The target is the molybdopterin synthase sulfur carrier subunit from Cyanophyceae.

Target sequence: MSAPLQITIKLFAIYQETYGTEVLHWQVAPGSTVMDVFQRILSEHPSLAEWQAVTRFGVNLEFVSPETVLQEGDEVVLIPPVSGG

Starting nanobody, numbered sequentially along the chain: EVQLVESGGGLVQAGGSLRLSCVASGITISDNLMAWYRQPPGNERDWVATIVEKMTLYADSVKGRFTVSRDNAKNTLYLQMNSLEPEDTATYYCWDDDHKIWGQGTLVTVSS

All structures and binding effects described here come from computation, not from experiment.

The first mutant is T50Y, in the binder's CDR2, where the threonine makes no lasting contact with the target. Predicted binding is weaker, and the starting design remains the parent sequence. No reliable bound arrangement emerges for the mutant, so the cause is uncertain, but there may be too little room here for an aromatic ring.

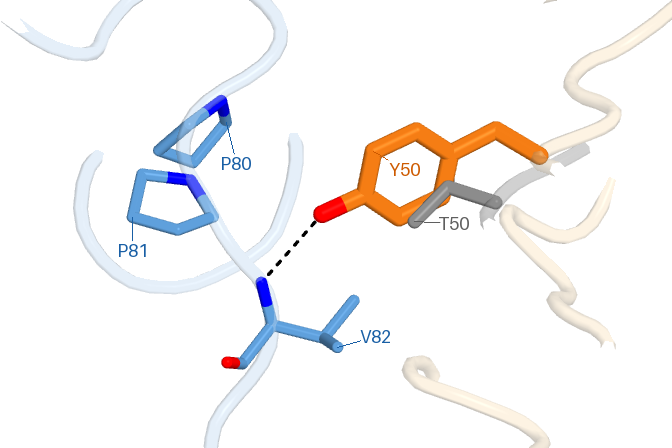
T50Y is shown near target P80, P81 and V82, with the old side chain in gray, the new one in orange and target residues in blue. In every panel, a dashed line is a polar contact in that particular model; the discussion ignores those that don't recur across predictions.

V52P replaces a CDR2 valine that rests against target F12 and I79. This mutant ranks far worse and is dropped. Its position on the target is unresolved. Proline restricts the backbone and lacks an amide hydrogen, so it may distort the segment that faces these hydrophobic residues.

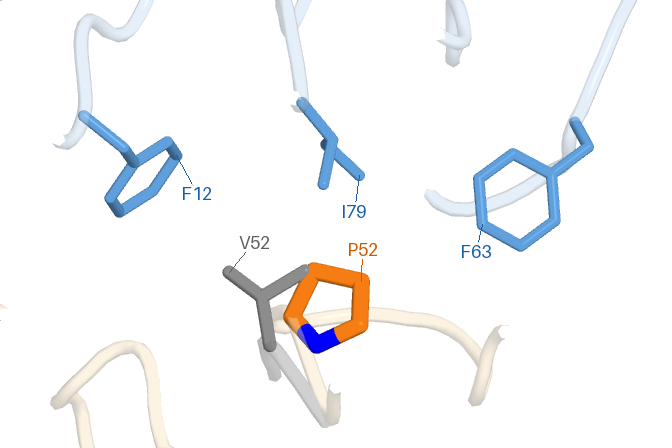
V52P is overlaid on the parent's pose beside target F12, F63 and I79.

L33I+T50N+V52I+L57Y changes positions 50 and 52 together with CDR1 L33, which touches target F12 and V82, and CDR2 L57, which lies against target R56 and F63. The combination is expected to reduce affinity greatly. It yields no dependable complex, and the loss cannot be assigned to any single swap.

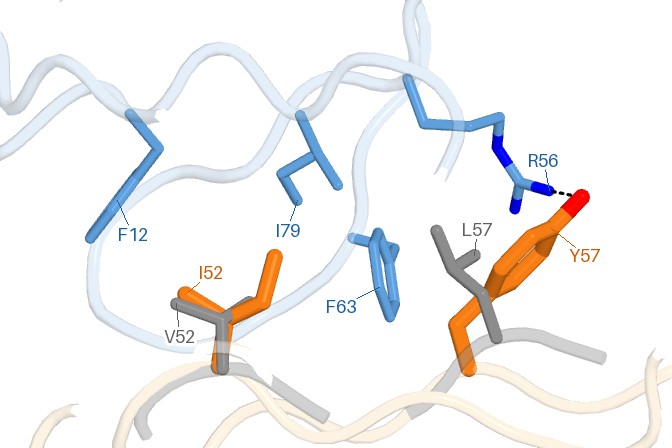
L57Y and V52I appear with target F12, R56, F63 and I79.

L33Q+V52I+L57I+D97N alters the same hydrophobic contacts at 33, 52 and 57, along with CDR3 D97, which touches target A13 and hydrogen-bonds to its backbone. Predicted binding is much weaker. The new contacts are uncertain. A polar glutamine beside target F12 and V82 could be costly, as could losing the charge at 97, but these effects are not separated.

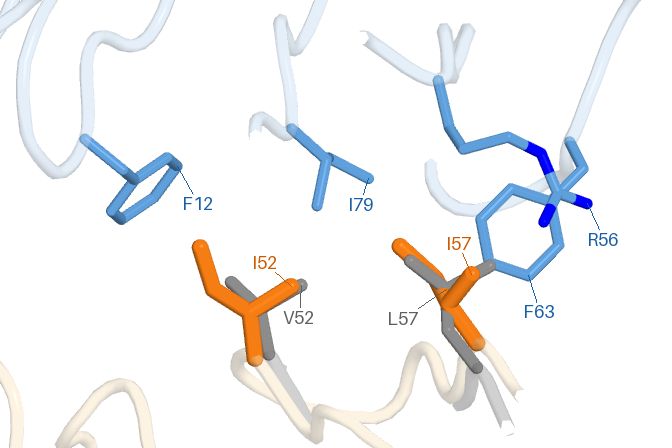
L57I and V52I are drawn against target F12, R56, F63 and I79.

K54R exchanges a CDR2 lysine that only grazes target L61. The ranking is essentially unchanged, and the parent sequence keeps lysine. Arginine also just brushes L61, as might be expected at the edge of an interface. Binder Y37 gains contact with target S83, including a backbone hydrogen bond, without evident benefit.

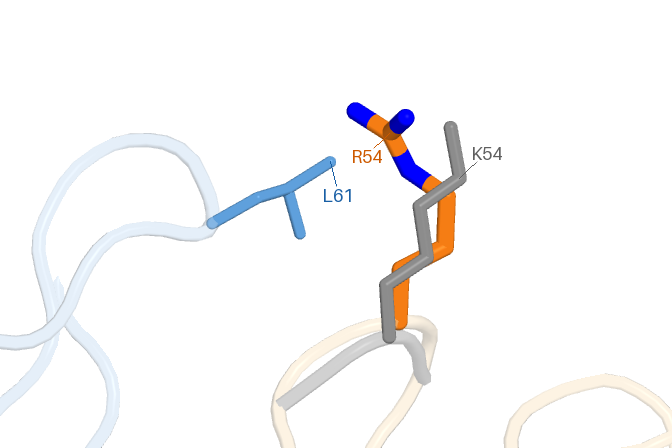
K54R is shown next to target L61.

M55Q+T56L changes neighbors in CDR2. M55 nestles among target L61, E62, F63, V77 and I79, while T56 hardly reaches F63. The mutant ranks far lower, and no trustworthy placement is found. Putting a polar amide into the methionine's largely hydrophobic site is the likelier cause, though T56L may contribute.

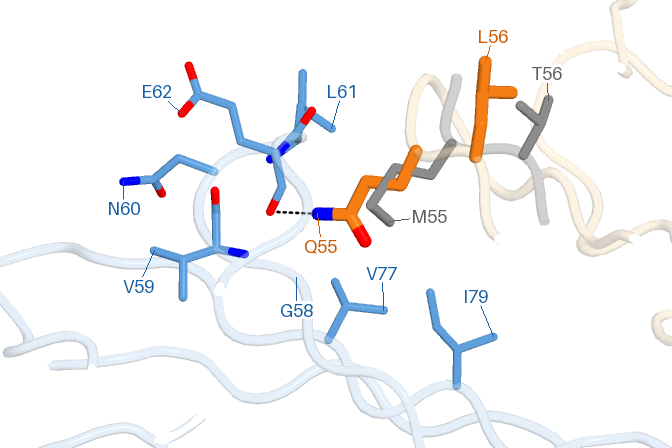
M55Q and T56L are shown with target residues including L61, E62, V77 and I79.

D97Y replaces only the aspartate that bonds to the backbone of target A13. The swap is expected to reduce affinity. Where the tyrosine settles is unclear, but a bulky neutral ring is plausibly a poor substitute for a carboxylate that accepts hydrogen bonds.

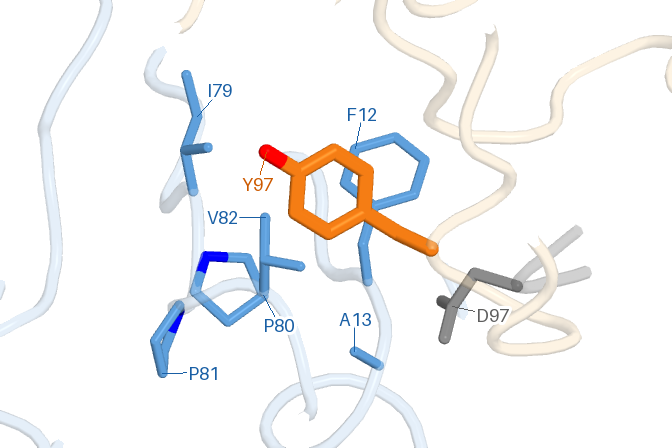
D97Y appears among target residues including F12, A13 and V82.

L33E+V52K+L57F+D97V revisits the binder residues that cover target F12, I79 and V82, R56 and F63, and A13. It ranks far worse than the parent sequence. With no credible complex to inspect, the explanation rests on chemistry: charges at 33 and 52 would have to shed water to lie on a nonpolar surface. The other swaps may add to the loss.

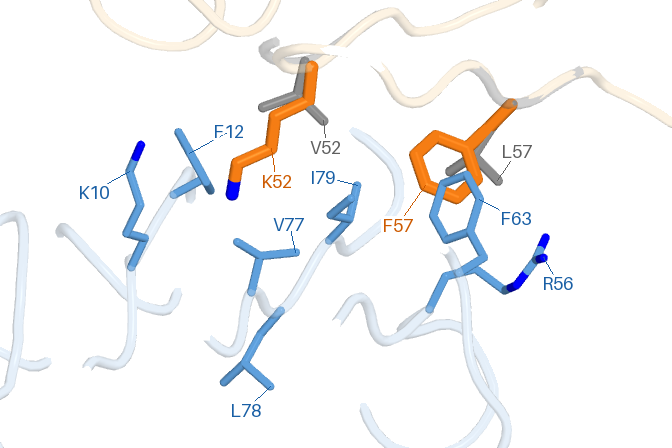
L57F and V52K are overlaid on the parent's pose near target F12, R56, F63 and I79.

L57F alone changes the leucine lying against target R56 and F63. Predicted binding is weaker, so leucine stays. The bound geometry is uncertain. Although phenylalanine could in principle stack with F63, its larger, rigid ring may fit this space less well.

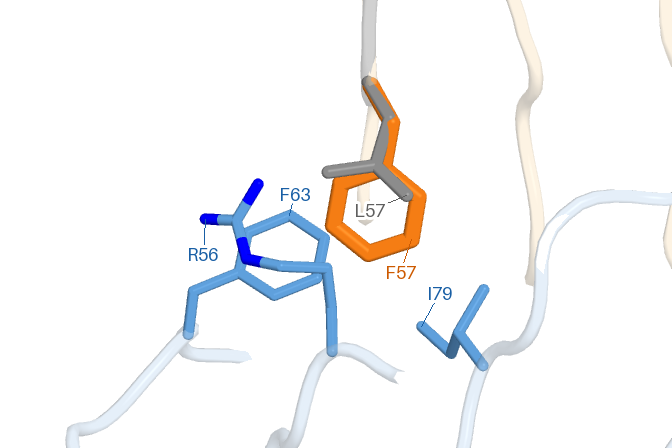
L57F is superimposed on the parent's pose with target R56, F63 and I79.

K54Y puts an aromatic ring in place of the lysine that skims target L61. Expected affinity stays about level, and the swap is not kept. Tyrosine makes fuller contact with L61, while binder K100 loses its packing against target E17. Taken with K54R, this suggests that position 54 is tolerant but has little to offer.

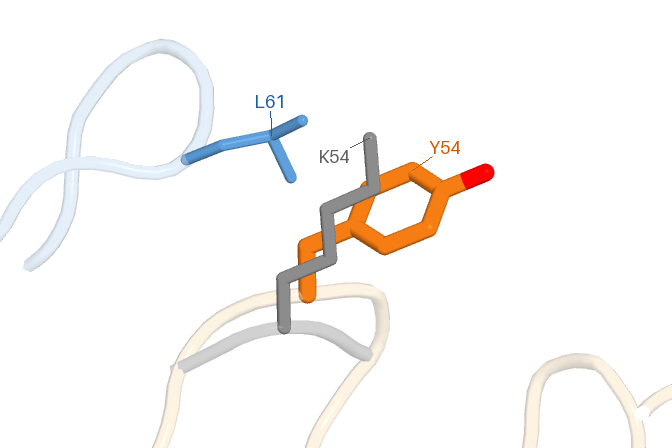
K54Y is drawn beside target L61.

D97Q substitutes a longer, neutral amide for the aspartate that touches target A13 and hydrogen-bonds to its backbone. The mutant ranks worse, and the parent sequence keeps aspartate. The glutamine's contacts cannot be established. It can still form hydrogen bonds, so this result, together with D97Y, suggests that the charged carboxylate itself may matter here.

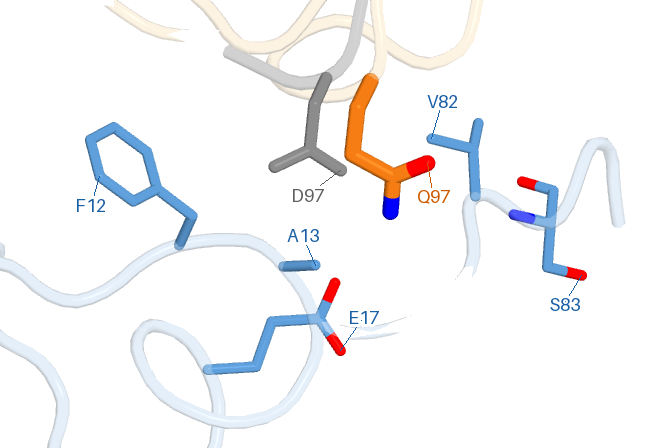
D97Q appears with target F12, A13, E17, V82 and S83.

L33M+D98N changes the leucine on target F12 and V82 and a CDR3 aspartate with no persistent target contact. The mutant ranks higher and becomes the parent sequence. M33 keeps the leucine's partners and also reaches target P80, while N98 lightly touches target F12 and Q16. Binder K100 no longer packs against target E17. Flexible methionine may follow this nonpolar surface more closely, but removing the charge at 98 could also matter, and neither swap is tested alone.

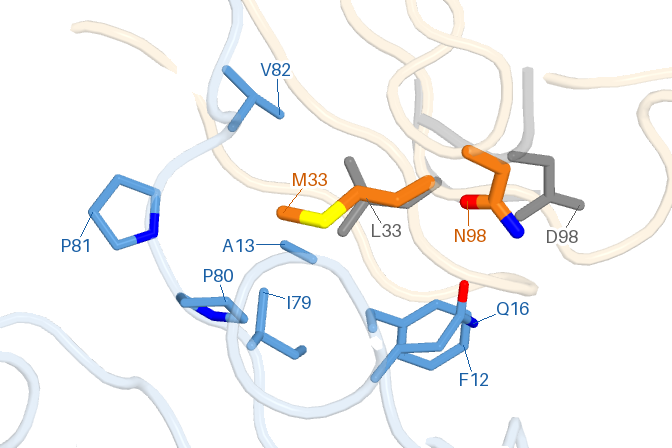
L33M and D98N are shown with target residues including F12, Q16, P80 and V82.

D31I+V52I+E53L+D97E spans all three CDRs. In the parent sequence, D31 grazes target F12, and V52 rests on F12 and I79. E53 touches target L61 and forms a salt bridge with K10, but lies near the like-charged E75. D97 now hydrogen-bonds to the side chain and backbone of target S83. The set is expected to enhance affinity, and all four swaps are carried forward.

I31 still only grazes target F12, and I52 has the valine's partners. L53 gives up the salt bridge, escapes the repulsion and lies against both F12 and L61. E97 keeps the S83 bonds and adds packing against target A13, V82 and S83, despite approaching the negative E17. Positions 53 and 97 look the likeliest sources of the gain, though this mutant cannot apportion it.

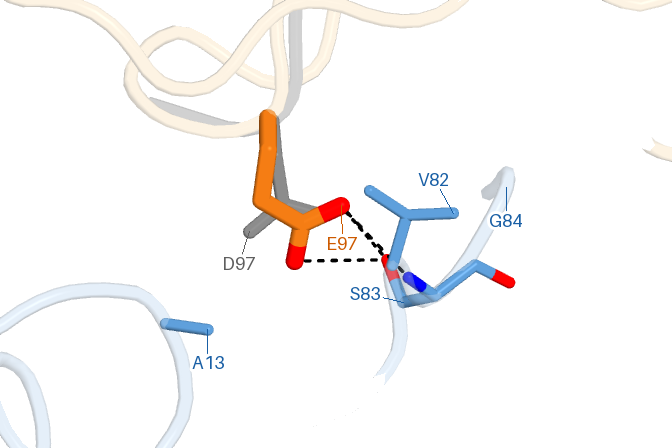
D97E is drawn next to target A13, V82, S83 and G84.

L53F+E97I replaces the leucine on target F12 and L61 and the glutamate bonded to target S83. Predicted binding is far weaker, and the mutant has no well-defined placement. An isoleucine side chain cannot make the glutamate's hydrogen bonds, and phenylalanine may crowd the leucine's site. Either or both could be responsible.

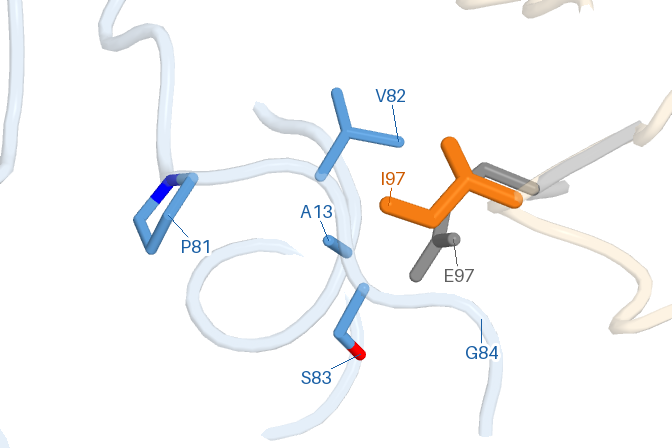
E97I appears with target A13, P81, V82, S83 and G84.

E97D shortens the acid that touches target A13, V82 and S83. The mutant ranks lower, so glutamate stays. Aspartate retains the S83 hydrogen bonds and the V82 contact but loses the packing against A13 and S83. New contacts from binder T50 to V82 and binder K100 to S83 do not make up the difference. This isolates a benefit of glutamate, probably because its extra methylene lets it pack while it hydrogen-bonds. Length alone seems insufficient, given the earlier D97Q result.

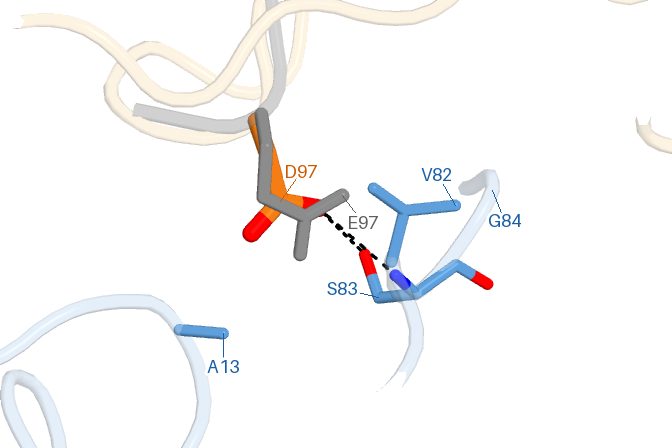
E97D is shown beside target A13, V82, S83 and G84.

I52V+E97S trims both the isoleucine on target F12 and I79 and the glutamate at target S83. The pair is expected to reduce affinity and is not adopted. V52 keeps the same partners, but S97 scarcely reaches target V82. Binder Y37 loses its packing and backbone hydrogen bond with target G84, and binder W95 loses target G85. Serine may be too short to help hold the target's C-terminal tail in place.

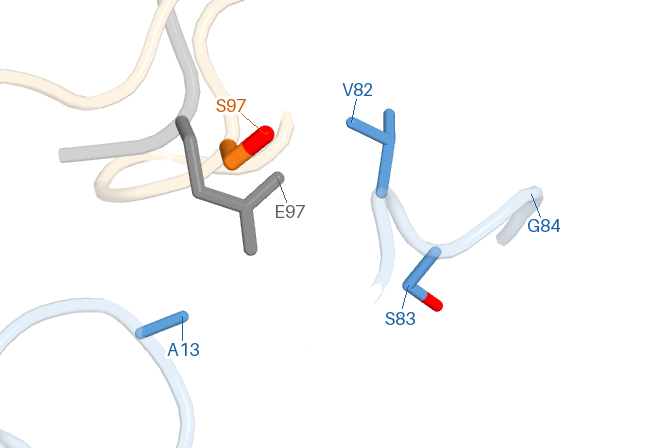
E97S is drawn with target A13, V82, S83 and G84.

I52V by itself removes a methyl group from the side chain on target F12 and I79. Predicted binding is stronger, and this becomes the parent sequence. Valine touches the same residues, while binder L57 gains contact with target R56 and binder W95 with target V82. The smaller side chain may let the surrounding interface settle closer. The result points to E97S as the cause of the previous loss, and suggests that V52I was carried along by its companion swaps.

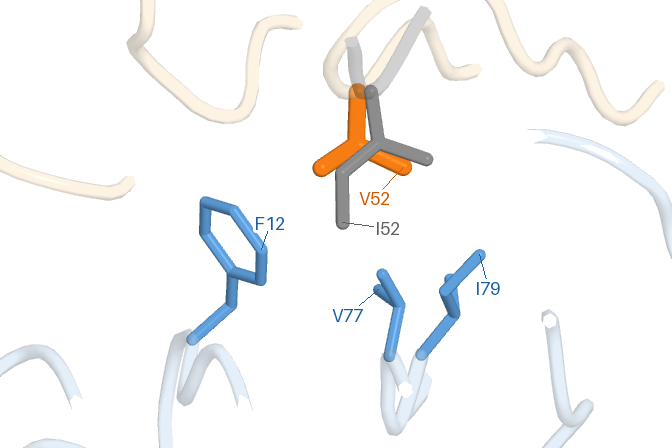
I52V is shown against target F12, V77 and I79.

V52L places a longer, differently branched side chain where valine meets target F12 and I79. It ranks far lower, and valine is retained. Leucine touches F12 but loses I79, and neighboring binder L53 loses F12, although binder Y37 gains a hydrogen bond to the backbone of target V82. Shape evidently matters here as well as hydrophobicity, with leucine perhaps displacing its neighbor.

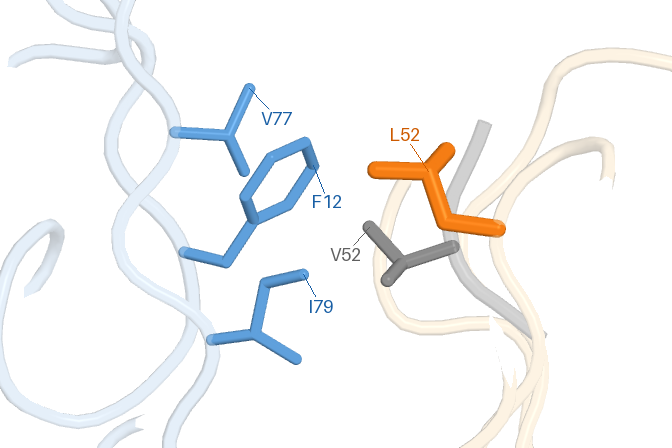
V52L appears beside target F12, V77 and I79.

M33E+T56I changes the methionine spanning target F12, P80 and V82 and the threonine at the margin of target F63. A large drop in affinity is predicted, with no convincing bound arrangement. Burying a carboxylate against nonpolar residues is the probable cost. However, both mutants that alter T56 fare badly, so a role for that threonine cannot be excluded.

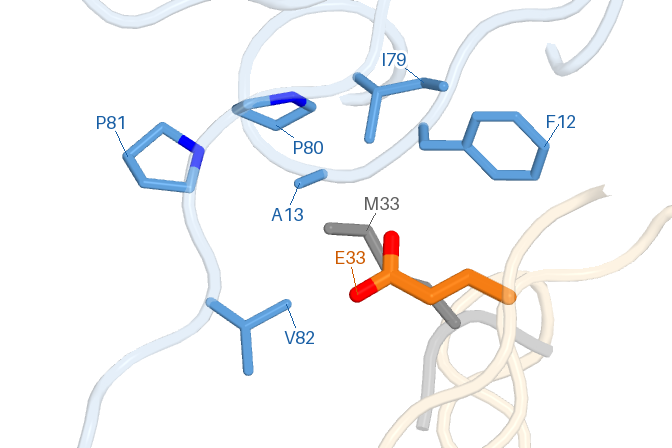
M33E is shown among target residues including F12, P80 and V82.

The best design overall is D31I+L33M+E53L+D97E+D98N, with the original valine restored at 52. It ranks far better than the starting nanobody, and its interface is predicted with confidence.

Final sequence: EVQLVESGGGLVQAGGSLRLSCVASGITISINMMAWYRQPPGNERDWVATIVLKMTLYADSVKGRFTVSRDNAKNTLYLQMNSLEPEDTATYYCWDENHKIWGQGTLVTVSS

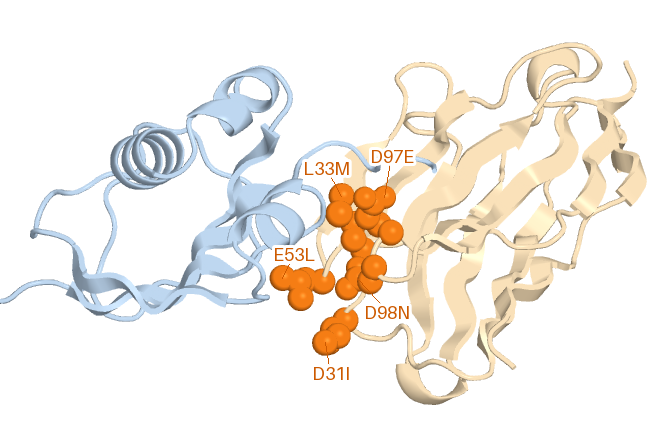
The whole final complex is shown with the target in pale blue, the binder in pale orange and the side chains that differ from the start as orange spheres.

The predictions favor a binder that covers the target's hydrophobic surface with well-fitted aliphatic side chains. That means methionine at 33 against target F12, P80 and V82, compact valine at 52 against F12 and I79, and leucine at 53 against F12 and L61. M55 beside target L61, F63 and I79, and L57 against R56 and F63, complete the patch. Single swaps support the choices at 52 and 57, while the others rest on combined mutants.

At the target's tail, the predictions favor glutamate at 97, which hydrogen-bonds to S83 while touching A13 and V82. Binder Y37, W95 and W102 line the stretch from V82 to G85, and binder K100 forms a salt bridge with target E17, though none of these is varied. Position 54 accepts arginine or tyrosine with little effect. The changes to avoid are proline or larger side chains at 52, tyrosine at 50, phenylalanine at 57, neutral residues at 97 and, less certainly, polar or charged residues at 33 and 55.